A leucine on one of the target's helices stands out at this binding site, touched by both helices of the starting design, a 68-residue minibinder. The target is a helix-turn-helix transcriptional regulator from Sphingomonadaceae, possibly a single domain of it.

Target sequence: MDASKSFSLNLRKLRLAMRITQEALAHDAGTSSSYLSAIENGRSSPTLKAMERLAKALGVNAVYLLSGRISISIVSDDELEIGAILARPAVTLRRHPHKPTGRPSKTK

Starting binder: SLSEEELASIKERIIDILYEAFVEYVHEKVENMYIENGGPSPETIRRVDEFMDESFSALIKVEDKINQ

Here is the predicted structure of the unmutated complex.
């Protein structure tokens, strides 16, 4: 099993489930959107420090994302749980809100 | 720096092997900790979390040496 590939796939899966854009996650992790995009599509292998920063920005331990496919259960519109091989009990995370319609979001 | 691309490729392969060995090592140790303690009690979960943090920190140091 390729642990770096596992991290990239799990990172993308969790980011999307939390409703975080690549730009927002990169900002929170102190990296660039282009580097994050390269990590998620397999064009770059992240360093462990990058993994730690990205995982911390998502509120999880990086080891969970390295250690095999995670499972994501939607608890409510605002909450999800992740299961990883090493996580017992499951880790609970908050999802970013999505706002209904009508706002010109590109300026904020 | 004729072999710059070759050196980078070799380092990436070494790091991939290191990550896979690390994951296998952590899986075995964590699984044994749960088996030996009768499952994921609150005490055992706390010890596993500490082990994972320490192991990840040690791995970062090894990666830093490889990339120098």

All structures and binding effects here are computed estimates that experiments would have to confirm. Each step makes one replacement in the baseline, the best binder so far, and only a predicted improvement is carried forward.

## Step 1: D16E

Binder D16, in helix 1, lies near the like-charged target D2. By your best estimate, does D16E strengthen, weaken or preserve binding?

Prediction: Strengthens it greatly, and this variant becomes the baseline. E16 remains near target D2 but now rests against it, hydrogen bonding to the A3 and S4 backbone and the S4 side chain. The extra methylene probably brings the carboxylate within reach of these donors.

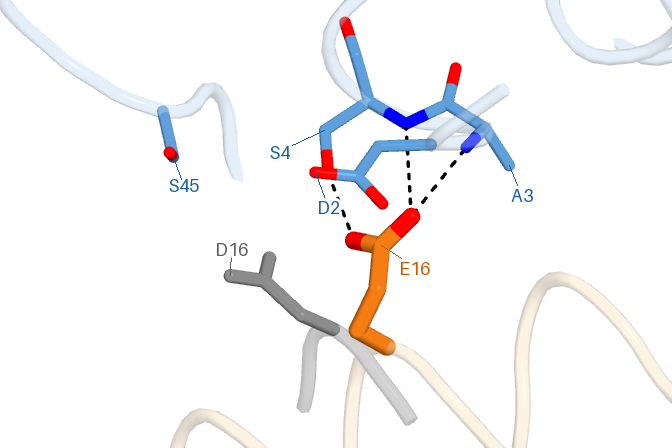
D16E beside target D2, A3, S4 and S45, with the old side chain gray, the new one orange and target residues blue. Only one of the repeated predictions is pictured each time, with dashes for its possible hydrogen bonds; the text counts only contacts that most of the models share.

## Step 2: E16I

Binder E16 hydrogen bonds to target A3 and S4. Suppose E16I is introduced: what happens to binding?

Prediction: It probably weakens. I16 makes no lasting target contact, presumably because a hydrocarbon side chain cannot accept those hydrogen bonds.

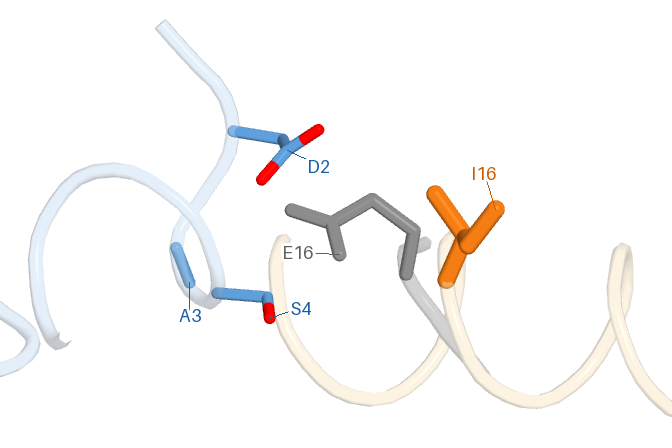
E16I with target D2, A3 and S4.

## Step 3: E63Y

Binder E63, in helix 2, touches the prominent target leucine, L48, and hydrogen bonds to its backbone. What's the likely effect of E63Y?

Prediction: Likely a loss in binding. Y63 still touches L48 but gives up the hydrogen bond, suggesting that packing alone cannot replace the carboxylate.

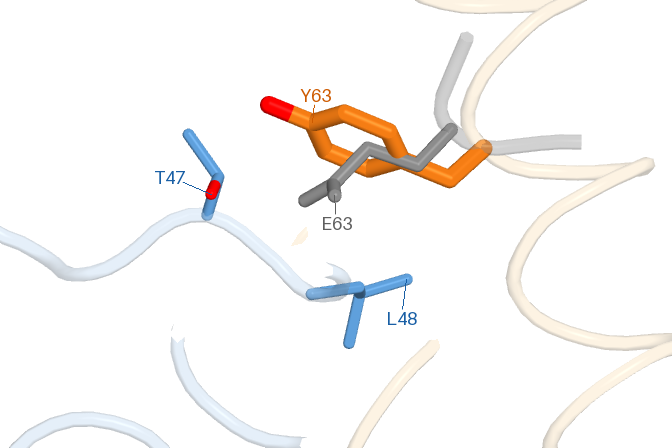
E63Y with target T47 and L48.

## Step 4: Y19D

Binder Y19, in helix 1, nestles against target A3, L48 and M51. Could Y19D weaken the interaction?

Prediction: Yes, it likely weakens it severely. The variant has no reliably modelled placement on the target, so its contacts cannot be read. Burying a charge among nonpolar side chains is a plausible cause.

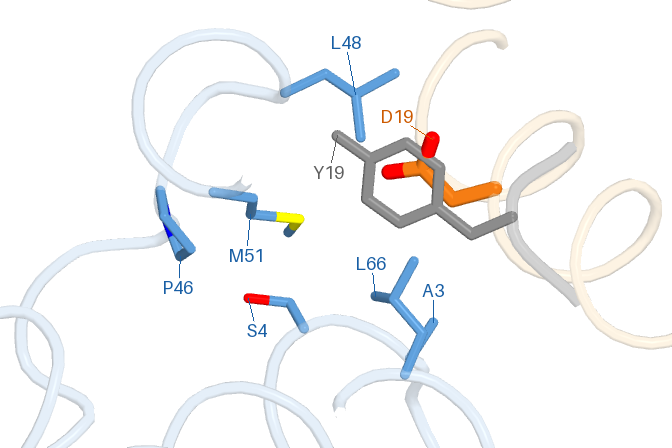
Y19D with target A3, L48, M51 and L66.

## Step 5: D53T

Binder D53, in helix 2, hydrogen bonds to target N61. Which tag fits D53T: better, worse or tie?

Prediction: Better, so D53T joins D16E in the baseline. T53 keeps the bond, binder D49 gains its own to N61, and binder I60 reaches target E52. Removing a negative charge one turn from D49 may help that residue settle into place.

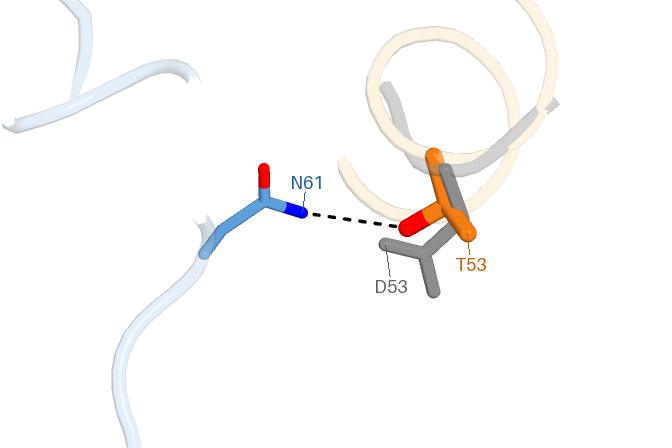
D53T with target N61.

## Step 6: V23T

Binder V23, in helix 1, sits against target L66 and S67. Judge V23T: does binding drop?

Prediction: Yes, it is expected to drop sharply. T23 retains only L66, and binder E16 loses its hydrogen bonds to target A3 and S4. Threonine nearly matches valine in shape, so the likely trouble is a hydroxyl in nonpolar surroundings.

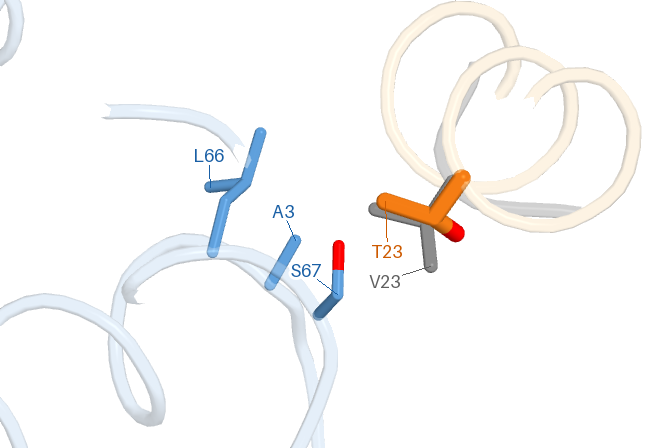
V23T with target A3, L66 and S67.

## Step 7: E63T

Binder E63 now touches target T47 as well as L48, whose backbone it still bonds to. Would you estimate that E63T strengthens, weakens or preserves binding?

Prediction: Weakens, by this estimate. T63 keeps only the packing with L48 and is probably too short to reach the backbone.

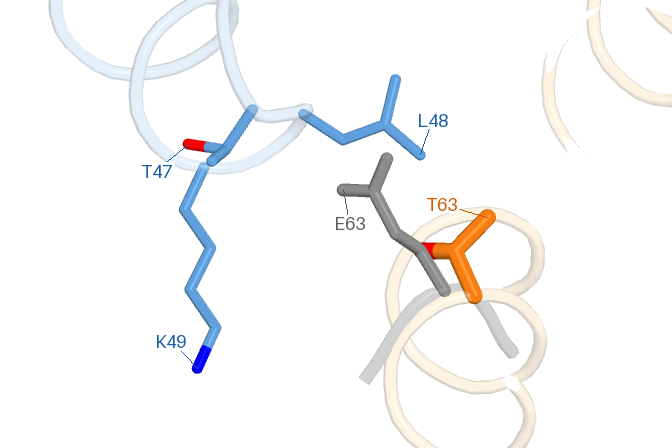
E63T with target T47, L48 and K49.

## Step 8: V23M

Binder V23 presents a compact side chain to target L66 and S67. If V23M is introduced, what becomes of binding?

Prediction: It probably weakens a great deal. M23 touches target V63 and S67 but leaves L66, and binder E16 loses its bonds to the target backbone. Together with V23T, this suggests a space suited to something both small and nonpolar.

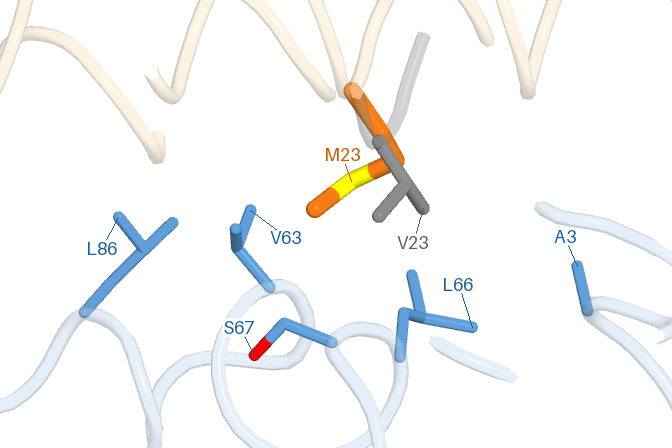
V23M with target V63, L66 and S67.

## Step 9: F22R

Binder F22, in helix 1, leans on target V63 and L66. What effect is F22R likely to have?

Prediction: Likely a large loss in binding. R22 finds no stable partner on the target, and binder E16 again loses its backbone bonds. In this baseline, the ring seems to provide hydrophobic cover that charged arginine cannot.

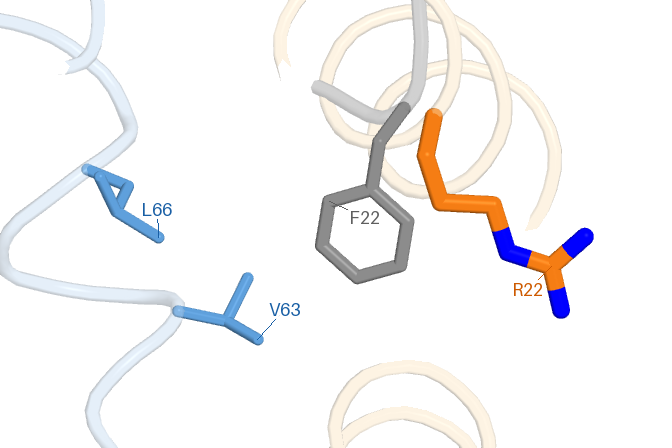
F22R with target V63 and L66.

## Step 10: M52E

Binder M52, in helix 2, lies among target N61, V63, Y64 and L86. Could M52E weaken the interaction?

Prediction: Yes, likely by a wide margin. E52 keeps N61 and V63 but loses Y64 and L86. A carboxylate probably sheds water here without compensation from its mostly hydrophobic neighbours.

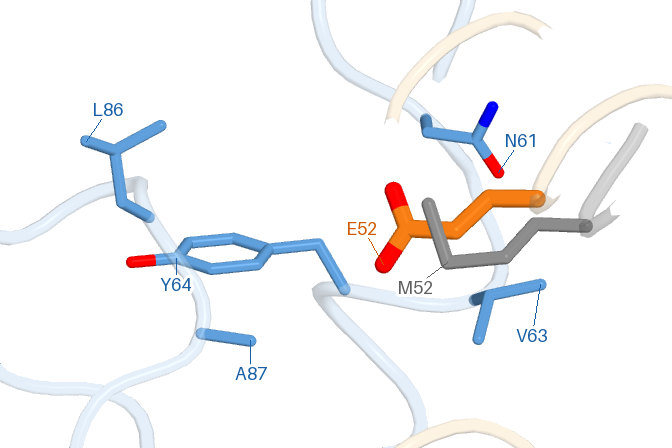
M52E with target N61, V63, Y64 and L86.

## Step 11: Y19W

Binder Y19 currently contacts target S4, L48 and M51. Would you tag Y19W as better, worse or a tie?

Prediction: Far worse. W19 keeps those contacts and adds target A3, but binder E16 loses contact with target D2 and its bond to A3. The larger ring may crowd this end of the interface.

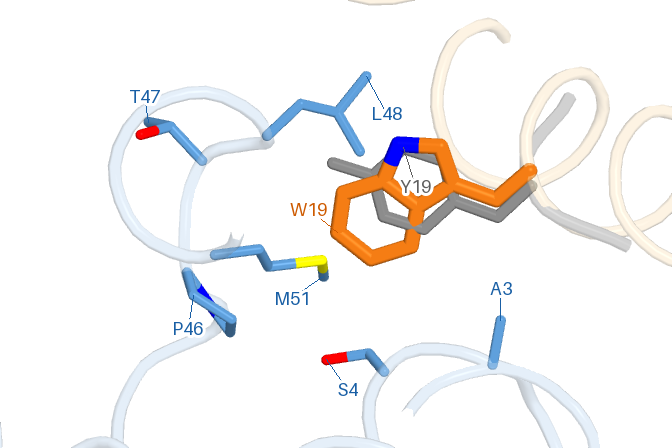
Y19W with target A3, S4, L48 and M51.

## Step 12: E31M

Binder E31, in helix 1, forms a salt bridge with target R88. Judge E31M: does binding fall?

Prediction: Yes, computed binding falls. M31 lies against target L86 instead, a nonpolar contact that apparently does not repay the lost charge pair.

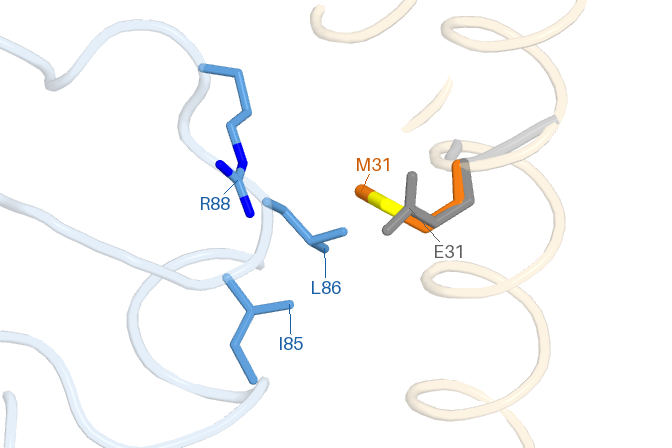
E31M with target I85, L86 and R88.

## Step 13: Y19L

Binder Y19 holds its ring against target S4, L48 and M51. What is your best estimate: does Y19L strengthen, weaken or preserve binding?

Prediction: Strengthens, by this estimate, making the baseline D16E + Y19L + D53T. L19 keeps those partners and adds target A3 and L66. Binder I15 reaches target L48 and binder S57 bonds to target E52, while binder F22 leaves L66. Given the aspartate and tryptophan results, a medium-sized hydrophobic side chain seems to fit best.

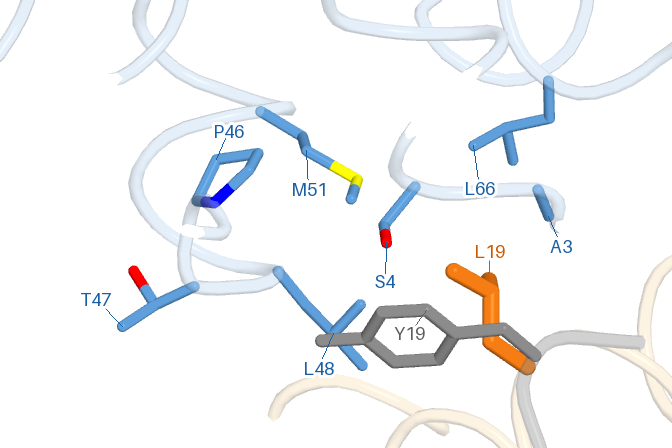
Y19L with target A3, S4, L48, M51 and L66.

## Step 14: E63H

Binder E63 now hydrogen bonds to the backbone of target L48 and K49 while touching T47 and L48. Suppose E63H is made: how does binding respond?

Prediction: It probably weakens. H63 merely touches L48, although binder D64 gains a salt bridge to target K49. As with tyrosine and threonine, lost backbone bonding is the likely cost.

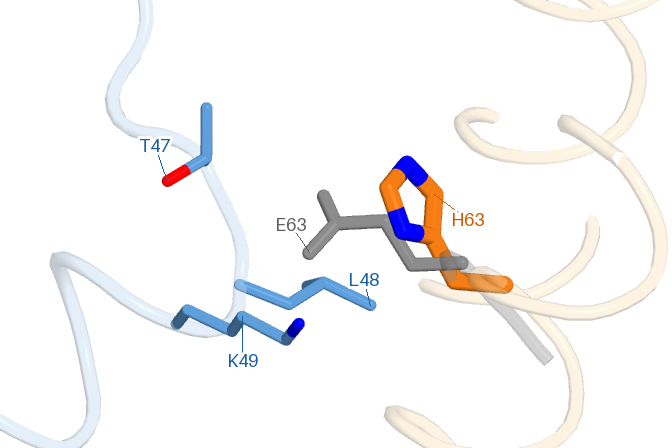
E63H with target T47, L48 and K49.

## Step 15: Y34F

Binder Y34, in helix 1, lies alongside target R88. What's the likely effect of Y34F?

Prediction: Likely no real change, so the baseline stands. F34 keeps the contact, suggesting that the hydroxyl is dispensable. Binder E16 loses its hydrogen bonds even in this tie, so their loss alone may not explain earlier setbacks.

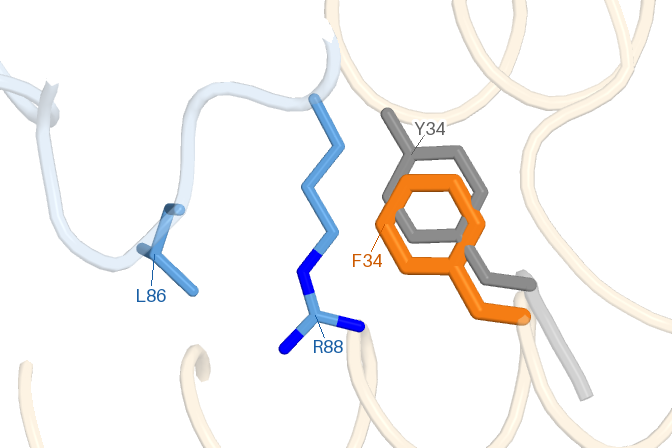
Y34F with target L86 and R88.

## Step 16: E20V

Binder E20, in helix 1, touches target A3 and the like-charged D2, and bonds to the A3 backbone. Could E20V weaken the interaction?

Prediction: Unlikely; it should stay similar. V20 only grazes A3. Relief from charge repulsion may offset the lost hydrogen bond.

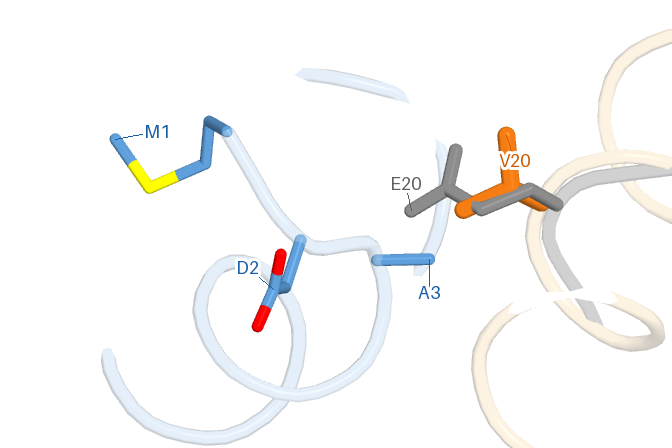
E20V with target M1, D2 and A3.

## Step 17: F56V

Binder F56, in helix 2, is surrounded by target L48, M51, E52, A62, V63 and L66. Is F56V better, worse or a tie?

Prediction: Worse. V56 reaches only target E52, and binder D49 and S57 lose their hydrogen bonds to the target. Valine probably leaves much of the ring's space unfilled.

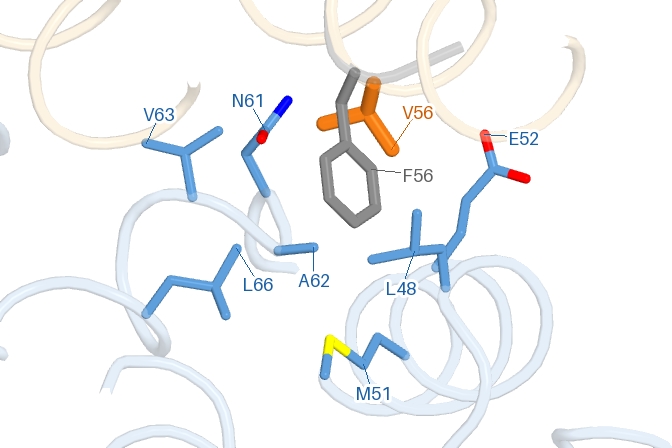
F56V with target L48, M51, E52, A62, V63 and L66.

## Step 18: E20D

Binder E20 bonds to the backbone of target A3, next to D2. Judge E20D: does binding drop?

Prediction: No, it is expected to hold steady. D20 keeps that bond, while binder E16 trades its contacts with target D2 and A3 for a bond to target S45. As with valine, position 20 appears tolerant.

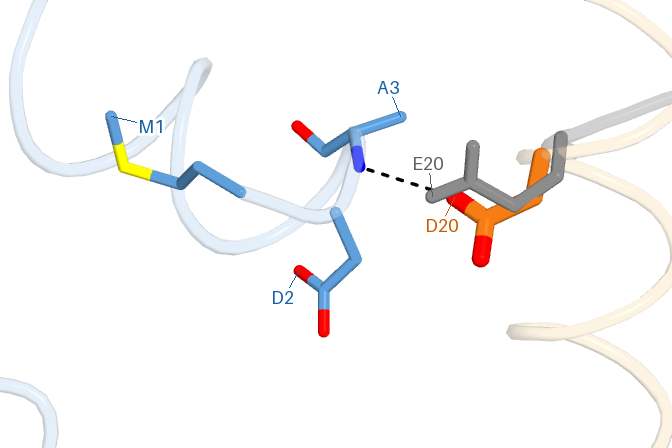
E20D with target M1, D2 and A3.

## Step 19: F22R

With leucine at binder position 19, binder F22 touches only target V63. By your estimate, does F22R strengthen, weaken or preserve binding?

Prediction: Preserves it, by this estimate, and the baseline is unchanged. R22 again has no lasting target contact, yet the large loss of step 9 does not recur. Binder L19 now covers target L66, which may make the ring dispensable.

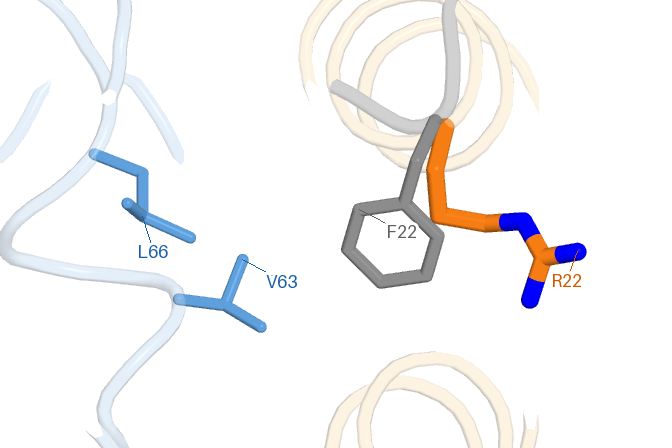
F22R beside target V63 and L66.

## What the target favors

The best design overall is D16E + Y19L + D53T. It is predicted to bind far better than the start, with a confidently modelled interface.

Final binder: SLSEEELASIKERIIEILLEAFVEYVHEKVENMYIENGGPSPETIRRVDEFMTESFSALIKVEDKINQ

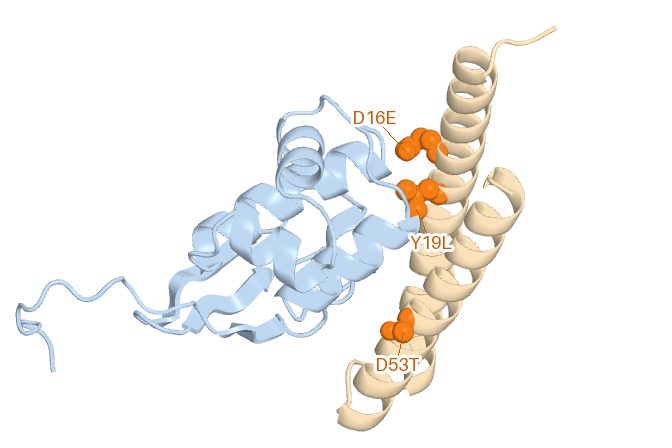
The final complex, with the target pale blue, the binder pale orange and side chains that differ from the start as orange spheres.

The predictions favor a hydrophobic core sized to the surface around target L48, M51, V63, Y64 and L66. On the binder, that means leucine at 19, valine at 23, methionine at 52 and phenylalanine at 56. Around this core, they favor glutamates at binder positions 16 and 63 to accept backbone hydrogen bonds, glutamate at 31 to pair with target R88, and threonine at 53 beside target N61.

Binder positions 20 and 34 tolerate the replacements tried, whereas 22 accepts arginine with leucine at 19 but not with tyrosine there. The predictions argue against acidic residues at 19 or 52, extra bulk at 19 or 23, a hydroxyl at 23, a small side chain at 56, and giving up the glutamates at 16, 31 or 63.